A tryptophan stands out on this face of the target, a broad aromatic surface flanked by acidic side chains on one side and by a strand edge rich in leucine and proline on the other. The target is a 2Fe-2S ferredoxin-type domain-containing protein from Burkholderiales, and the binder is a helical miniprotein of 81 residues. Every structure here is a computed model, and every stated effect on binding comes from a calculated interface score, not from an experiment.

Target sequence: MPSPTFTVRLTRPGQEPGRFETPADLPVLLAAERAGLALESSCRNGTCRSCICLMTEGSVAYRIEWPGLSLDEKREGWILPCVAYATSDLALDLPL

Starting binder sequence: GERDYRRAVRRSLRGLGNPSRRALKMAWYELARIAIRIRRAGDRRLLRRIVDDIIRERRRSPYISRALLEFFENFFRRMLQ

The two are predicted to dock like this:
């Protein structure tokens, strides 16, 4: 069976809300880049936090043990798209 | 309490002369965390006051673009839903 694919809704300033598909086996950041969306990143390994954005709907999983997010940040909905894998459709807010 | 949150909001709003993109993102992140914590605590009255404070102070800034201001206002108002 092919891996499931989820839809991400992305809200950014001055733009119509974006939508792109993210396969469950690809980090959300890479899926956005495939769709032509330039999201801020630097380290791409979950440490620098430059990609941080707020997930207001949905869920993600991490395949590394120590993403650069506290437990409280995870509970609040903060994600690191460079290492986050969608487990549902997502809604993301990203101001810059 | 309420005094602590309002003090934190004032701190996050101060000192943003001509901010970089990173500084604007960090200010949003800090203010969003304050609002999220209040929302998770269930204090709807305080949440409304904090959201109103944030929006009022951001409208006063000459350095925030109209697009970013609209994003902030929509984001924080959605927290009140």
């Amino acid at each position: 069976m092919p891996s499931p694919t989820f839809t991400v809704r992305l809200t950014r300033p001055g733009q119509e809300p974006g939508r792109f598909e993210t396969p469950a086996d690809l980090p959300v950041l890479l899926a956005a880049e495939r769709a032509g969306l330039a999201l801020e990143s630097s380290c791409r390994n979950g440490t620098c936090r430059s990609c941080i954005c707020l997930m207001t709907e949905g869920s993600v999983a991490y395949r590394i043990e120590w993403p650069g997010l506290s437990l409280d940040e995870k509970r609040e909905g903060w994600i690191l798209p460079c290492v986050a894998y969608a487990t549902s459709d997502l809604a993301l807010d990203l101001p810059l | 309490g309420e005094r602590d949150y309002r003090r934190a909001v004032r701190r996050s709003l101060r000192g943003l002369g001509n901010p970089s993109r990173r500084a604007l993102k960090m200010a949003w992140y800090e203010l969003a965390r304050i609002a999220i914590r209040i929302r998770r605590a269930g204090d709807r009255r305080l949440l409304r006051r904090i959201v109103d404070d944030i929006i009022r102070e951001r409208r006063r800034s000459p350095y925030i673009s109209r697009a970013l201001l609209e994003f902030f206002e929509n984001f924080f108002r959605r927290m009140l839903q």

The tryptophan is target Trp78. In the starting model, binder helix 2 crosses it with Trp28, Tyr29, Ala32, Arg33 and Ile36. Arg33 also forms salt bridges with target Glu73 and Glu76, and Arg37 forms one with Glu76. Nearby, Lys25 hydrogen-bonds to the backbone of target Ser50 and Ile52. Binder helix 4 covers the other side of the site: Phe71 lies across Thr11, Arg12, Pro13, Asp93, Leu94 and Pro95, Phe75 rests on Leu54 and Asp93, and Arg78 forms a salt bridge with Asp93. The starting design is the first incumbent, and each design below is compared with the incumbent of its moment.

The first design carries a single replacement in helix 4, Phe71Ser. For this variant, predicted affinity for the target falls relative to the incumbent, which is retained. Phe71 touches six target residues, whereas Ser71 keeps only Pro13. Lys25 gains a salt bridge with target Glu40 but gives up its hydrogen bond to the backbone of Ile52. The loss of a large aromatic surface probably outweighs the new charge pairing.

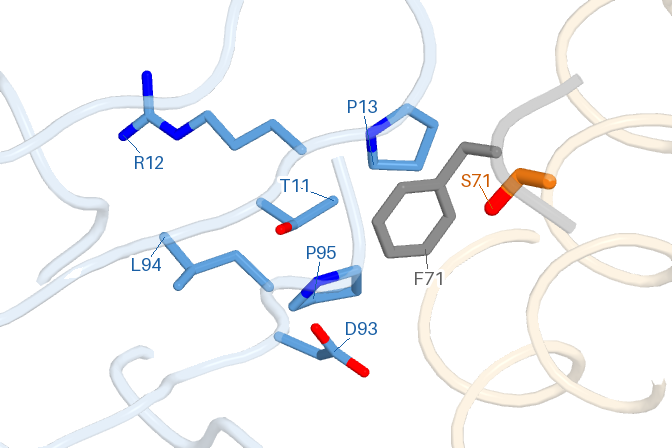
Close-up of Phe71Ser, with the old side chain in gray, the new one in orange and target residues Thr11, Arg12, Pro13, Asp93, Leu94 and Pro95 in blue. In every panel, a dashed line is a polar contact in that particular model; the discussion ignores those that don't recur across predictions.

The next replacement, Ser12Ala, lies in helix 1, away from the interface. It likely makes the binder looser than the incumbent, which stays in place. Neither Ser12 nor Ala12 has a steady contact with the target. In the new model, Tyr29 loses its hydrogen bond to target Arg49 and Lys25 shifts its bond from the backbone of Ile52 to that of Arg49. How a change at position 12 would cause this is not evident from the contacts.

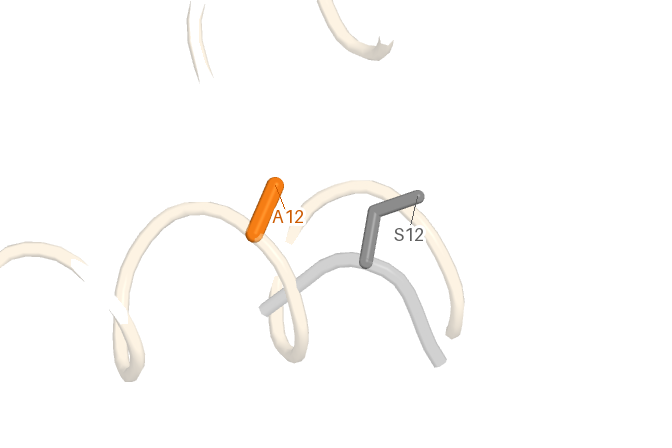
Close-up of Ser12Ala, where no target residue is close enough to be drawn.

Two replacements come together in the following design: Met26Gln in helix 2 and Phe72Lys in helix 4. When they are modeled, the complex with the target is destabilized, and the incumbent stands. Position 26 has no steady target contact before or after. Phe72 only grazes target Pro95, while Lys72 lies against it and hydrogen-bonds to the backbone of Leu94 and Pro95. Lys25, however, loses its contacts with Ile52. The local gain at position 72 therefore does not carry the pair, and the two effects cannot be separated.

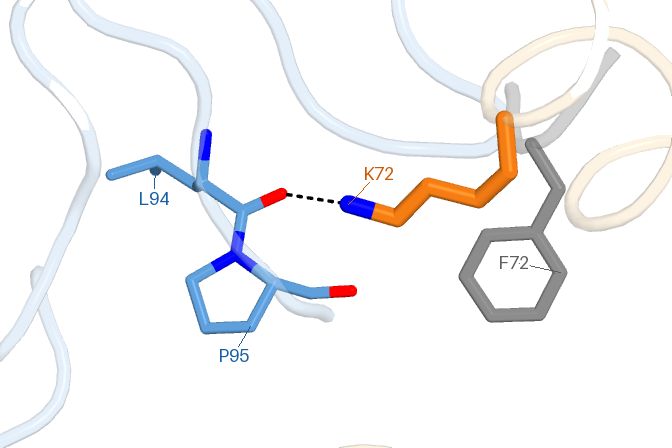
Close-up of Phe72Lys, with target residues Leu94 and Pro95.

Phe72Lys returns alongside Ser12Ala. For this double variant, predicted affinity again falls relative to the incumbent, which is kept. Lys72 makes the same backbone hydrogen bonds to Leu94 and Pro95, and Ala12 remains out of contact. Elsewhere, Lys25 trades Ile52 for a salt bridge with Glu40, and Trp28 loses Leu54. Since Ser12Ala alone is also predicted to weaken binding, the result leaves the contribution of Lys72 open.

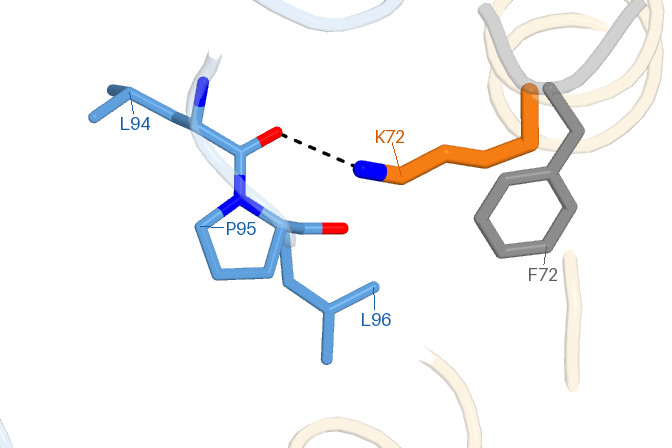
Close-up of Phe72Lys, with target residues Leu94, Pro95 and Leu96.

Arg58Tyr is a single replacement in helix 3, remote from the target. It likely makes a tighter binder than the incumbent, and the design with Tyr58 becomes the new incumbent. Neither side chain at position 58 has a steady target contact. Lys25 now also packs against Leu96 and Phe72 settles more firmly on Pro95, while Arg40 loses its packing against Arg75. These small shifts do not clearly explain the gain; an effect within the binder itself is possible but not shown.

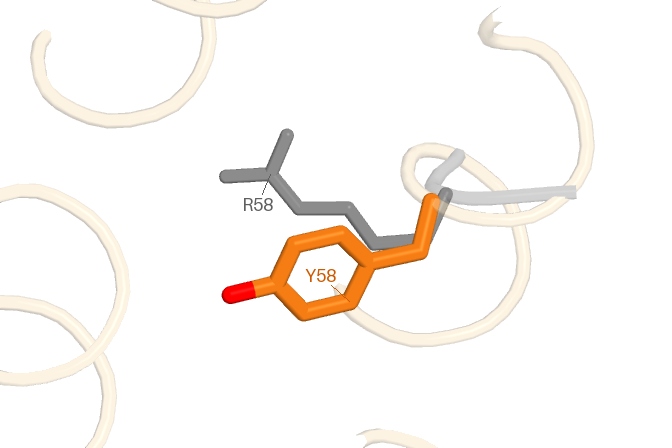
Close-up of Arg58Tyr, where no target residue is close enough to be drawn.

On this new background, one design combines Arg40Tyr in helix 2 with Phe71Leu in helix 4. When it is modeled, the complex is strongly destabilized, so Arg40 and Phe71 stay. Tyr40 preserves the hydrogen bond to the backbone of target Arg75. Leu71, by contrast, retains only Pro13 of the six residues that Phe71 touches, and Trp28 loses Leu54. A smaller, non-aromatic side chain at position 71 plausibly contributes to the drop, though the pair does not isolate it.

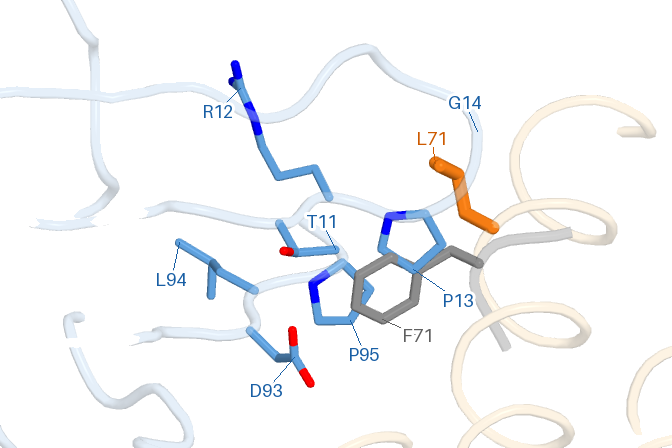
Close-up of Phe71Leu, with target residues Thr11, Arg12, Pro13, Gly14, Asp93, Leu94 and Pro95.

Three replacements follow together: Arg21Glu and Lys25Phe in helix 2, and Phe75Asn in helix 4. For this variant, predicted affinity falls far below that of the incumbent, which remains unchanged. Glu21 still lies on Leu96. Phe25 packs on Ile52, Pro95 and Leu96 but cannot replace the hydrogen bonds of Lys25 to the backbone of Ser50 and Ile52. Asn75 hydrogen-bonds to Asp93 yet no longer covers Leu54. Lost polar contacts at one position and lost hydrophobic cover at another may both matter.

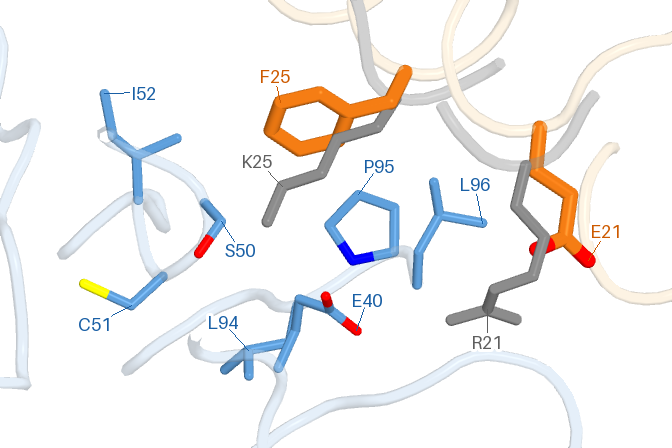
Close-up of Lys25Phe and Arg21Glu, with target residues Glu40, Ser50, Cys51, Ile52, Leu94, Pro95 and Leu96.

The next triple is Ala32Glu and Arg33Met in helix 2 with Phe75Met in helix 4. Together they likely make a much looser binder than the incumbent, which is carried on. The model does not settle on a reliable placement, so no new contacts can be read from it. In the incumbent, Ala32 sits on Trp78, Arg33 pairs with Glu73 and Glu76, and Phe75 covers Leu54 and Asp93. A glutamate at position 32 would add negative charge near an already acidic patch, a plausible but unproven handicap.

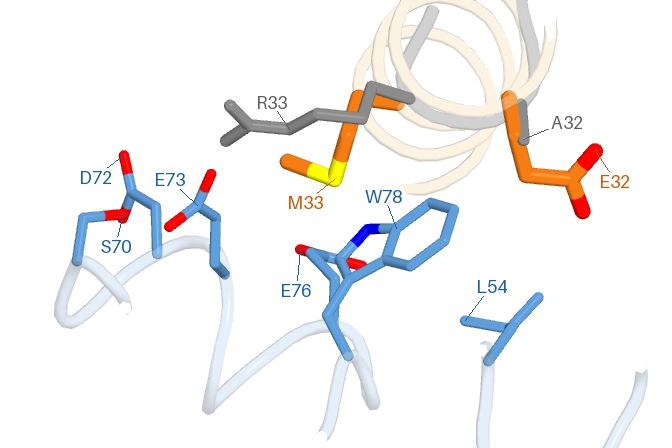
Close-up of Arg33Met and Ala32Glu, with target residues Leu54, Ser70, Asp72, Glu73, Glu76 and Trp78.

Arg33Met is then modeled by itself. The complex is strongly destabilized, and Arg33 stays in the incumbent. Met33 still packs on Trp78 but has no charge to pair with Glu73 and Glu76. Arg40 picks up salt bridges with Asp72 and Glu76, but Arg37 loses its own with Glu76 and Ile36 loses Leu54. The simplest inference is that this acidic patch calls for a positive charge at position 33, which hydrophobic contact alone does not replace.

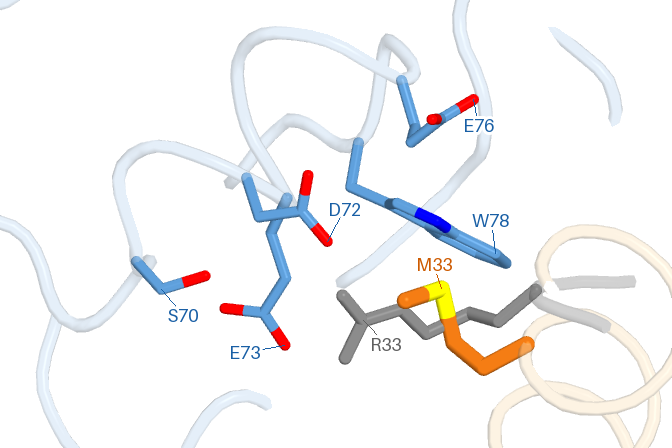
Close-up of Arg33Met, with target residues Ser70, Asp72, Glu73, Glu76 and Trp78.

Phe71Ser is now repeated, this time in the presence of Tyr58. For this variant, predicted affinity stays about level with the incumbent, and Phe71 is retained. Ser71 packs on Pro13 and Pro95 and hydrogen-bonds to the backbone of Pro95, a bond absent from the earlier serine model. Arg21 gains a hydrogen bond to the backbone of Leu96, and Lys25 a salt bridge with Glu40. These polar contacts may offset the lost aromatic cover, so the cost of serine appears to depend on its surroundings.

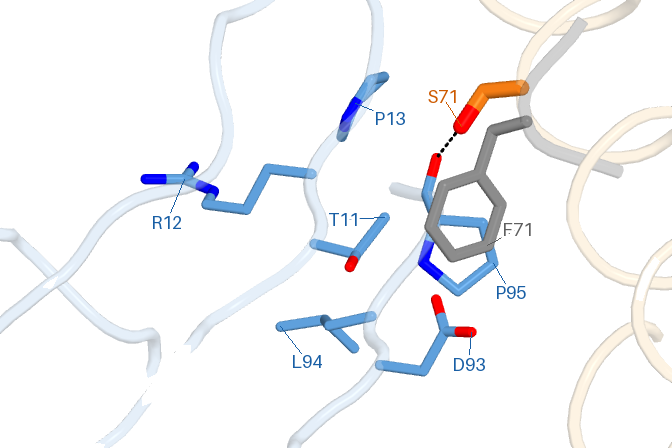
Close-up of Phe71Ser in the Tyr58 background, with target residues Thr11, Arg12, Pro13, Asp93, Leu94 and Pro95.

Another design pairs Lys25Met in helix 2 with Phe71Met in helix 4. It likely makes a much looser binder than the incumbent, which holds. Met25 keeps contact only with Pro95, without the backbone hydrogen bonds to Ser50 and Ile52, and Met71 touches only Pro13. Methionine is hydrophobic but cannot supply the charge of lysine, which may account for part of the loss; the share due to each replacement is unknown.

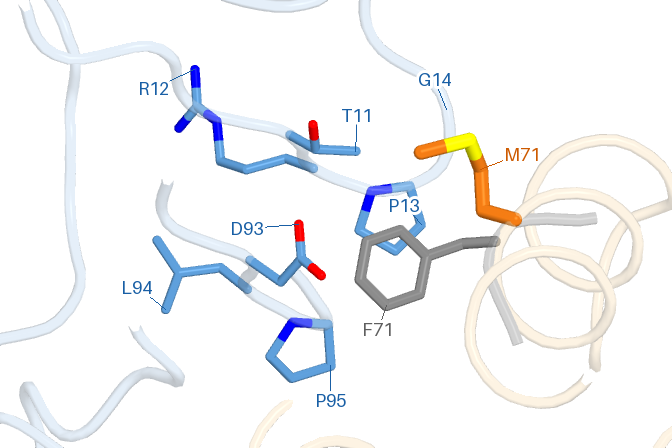
Close-up of Phe71Met, with target residues Thr11, Arg12, Pro13, Gly14, Asp93, Leu94 and Pro95.

Glu30Tyr in helix 2 and Phe71Tyr in helix 4 are modeled together. The complex is predicted to be essentially unaffected, and the incumbent is not replaced. Position 30 has no steady target contact in either form. Tyr71 keeps most of the contacts of Phe71, losing Leu94 and adding a hydrogen bond to Asp93. Preserving the aromatic ring probably helps to keep this pair level.

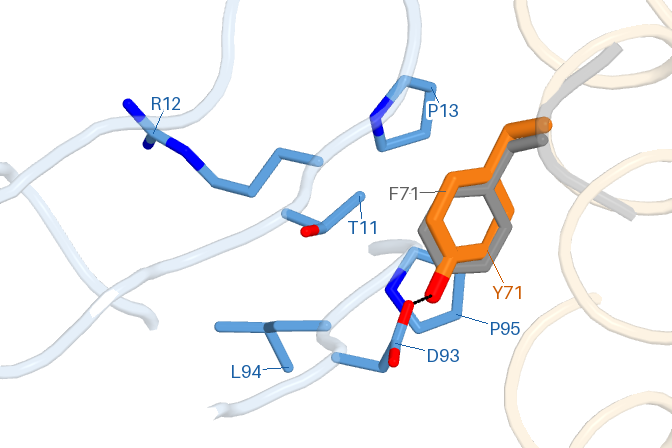
Close-up of Phe71Tyr, with target residues Thr11, Arg12, Pro13, Asp93, Leu94 and Pro95.

The following design carries Ile36Asn and Arg40Asn in helix 2 and Phe71Lys in helix 4. For this variant, predicted affinity falls far below the incumbent's, and none of the three is adopted. No dependable placement emerges, so the new contacts are unknown. In the incumbent, Ile36 packs on Leu54, Glu76 and Trp78, a setting where the polar asparagine is a poor substitute for a hydrophobic side chain. That may contribute, but the triple assigns no blame.

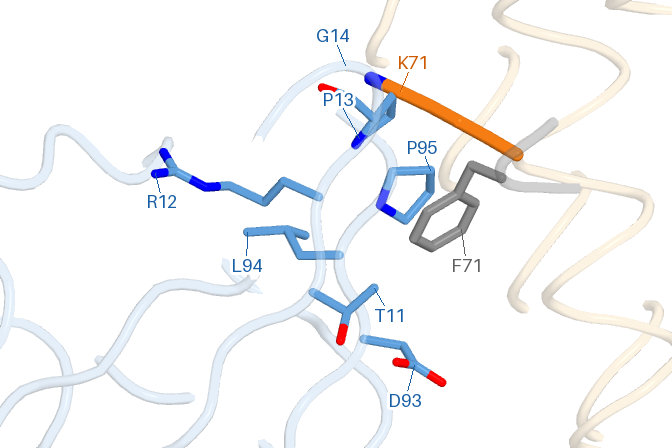
Close-up of Phe71Lys, with the variant laid onto the earlier design's pose and target residues Thr11, Arg12, Pro13, Gly14, Asp93, Leu94 and Pro95.

A further triple joins Ile36Val in helix 2 with Leu68Thr and Phe71Trp in helix 4. It likely makes a looser binder than the incumbent, which continues. Trp71 retains all six contacts of Phe71 and adds a hydrogen bond to Thr11, and Thr68 still touches Pro13. Val36, however, keeps Glu76 but loses Leu54 and Trp78. The smaller side chain at position 36 is a plausible source of the loss, although the replacements are not tested apart.

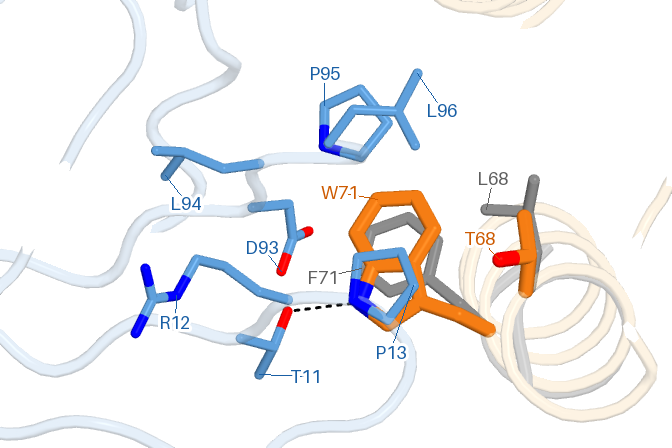
Close-up of Phe71Trp and Leu68Thr, with target residues Thr11, Arg12, Pro13, Asp93, Leu94, Pro95 and Leu96.

Three replacements in helix 4 come next: Phe71Ser, Phe72Lys and Asn74Ser. When they are modeled together, the complex is stabilized, and this design becomes the incumbent. Ser71 touches only Pro13, and position 74 makes no steady contact. Lys72 hydrogen-bonds to the backbone of Leu94 and Pro95, while Lys25 exchanges Ile52 for a salt bridge with Glu40. Because Phe71Ser alone is predicted to be neutral on this background, the gain seems to need Lys72, Ser74 or the combination. The polar contacts of Lys72 are a reasonable candidate.

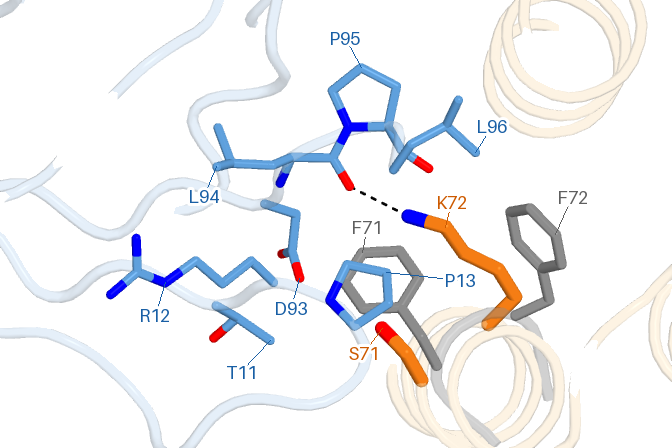
Close-up of Phe71Ser and Phe72Lys, with target residues Thr11, Arg12, Pro13, Asp93, Leu94, Pro95 and Leu96.

On the new incumbent, one design combines Arg21Pro and Glu30His in helix 2 with Lys72Phe in helix 4. For this variant, predicted affinity falls relative to the incumbent, so Lys72 stays. Phe72 packs on Pro95 and Leu96 but loses the backbone hydrogen bonds, and Pro21 gives up the salt bridge of Arg21 with Glu40. Position 30 remains out of contact. Lost polar contacts fit the decline, but proline also tends to disturb helices, so the cause is not isolated.

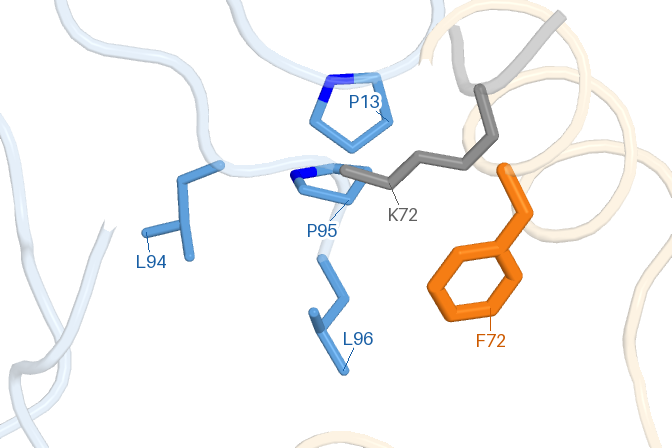
Close-up of Lys72Phe, with target residues Pro13, Leu94, Pro95 and Leu96.

Phe75Lys in helix 4 is tested singly. It likely makes a much looser binder than the incumbent, and Phe75 is retained. Lys75 packs on Thr11 and Asp93 but leaves Leu54. Lys72 gains a salt bridge with Asp93 just as Arg78 loses its own. An added positive charge thus brings no clear net gain in pairing, while the hydrophobic cover over Leu54 shrinks, which probably explains the loss.

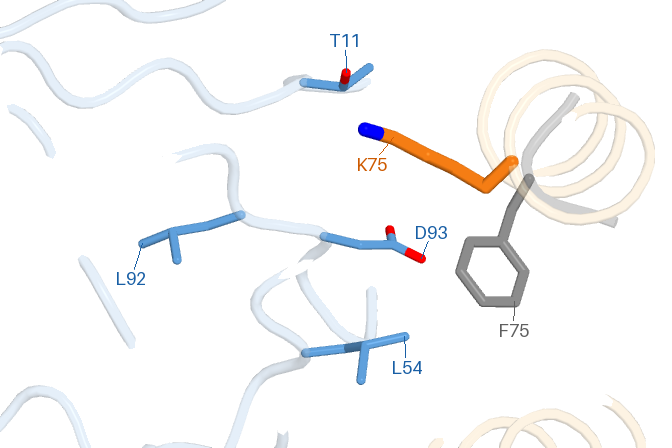
Close-up of Phe75Lys, with target residues Thr11, Leu54, Leu92 and Asp93.

The next design joins Met26Gln in helix 2 with Ser71Asp in helix 4. When it is modeled, the complex is stabilized, and the design replaces the incumbent. Position 26 still has no steady target contact. Ser71 touches only Pro13, whereas Asp71 packs on both Pro13 and Arg12. The negative charge of aspartate near the positive Arg12 may be favorable, although no salt bridge is modeled and the share of Gln26 remains unknown.

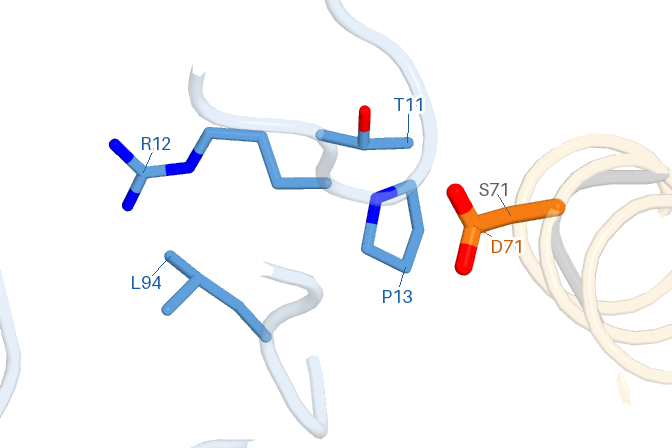
Close-up of Ser71Asp, with target residues Thr11, Arg12, Pro13 and Leu94.

This is the best design overall, with predicted binding far stronger than that of the start. It differs from the start by Met26Gln, Arg58Tyr, Phe71Asp, Phe72Lys and Asn74Ser.

Best binder sequence: GERDYRRAVRRSLRGLGNPSRRALKQAWYELARIAIRIRRAGDRRLLRRIVDDIIREYRRSPYISRALLEDKESFFRRMLQ

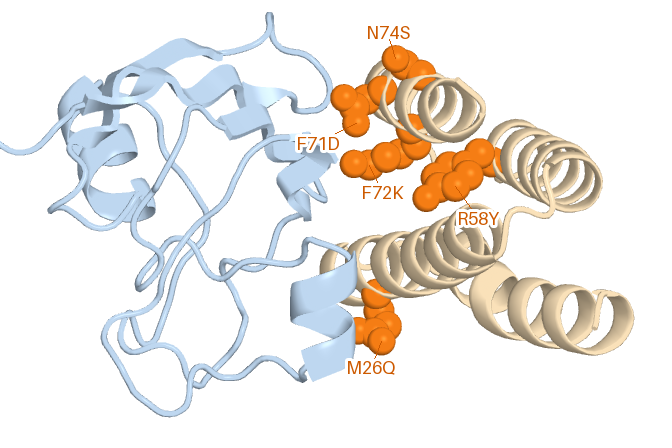
The whole final complex, with the target in pale blue, the binder in pale orange and the side chains that differ from the start as orange spheres.

The predictions favor a binder that covers target Trp78 and Leu54 with hydrophobic side chains and answers the acidic rim with positive ones. The clearest single-replacement evidence concerns positions 33 and 75. Arginine is favored at 33, where it meets Trp78 and Glu76 together; methionine alone is predicted to be much worse. Phenylalanine is favored at 75, over Leu54 and Asp93; lysine alone is much worse, and asparagine and methionine occur only in poor combinations.

Other preferences are less certain. Lysine at 25 bonds to the target backbone and can pair with Glu40, and both designs that replace it with a hydrophobic residue fare much worse, though never in isolation. Isoleucine at 36 appears preferable to valine or asparagine, again only in combinations. Lysine at 72 suits the exposed backbone of Leu94 and Pro95 in the best design, but two earlier combinations containing it lose ground. Trp28, Tyr29, Arg37 and Arg78 also hold the modeled interface, but no replacement tests them.

Position 71 depends on context. Phenylalanine gives broad contact, serine ranges from unfavorable to neutral when tested alone, and aspartate near Arg12 appears in the best design. Leucine, methionine and lysine there occur only in designs predicted to be much weaker. Finally, Arg58Tyr improves the prediction and Ser12Ala worsens it without either touching the target, so residues outside the interface deserve testing too. The predictions advise against removing positive charge beside Glu73 and Glu76, or hydrophobic cover from Leu54.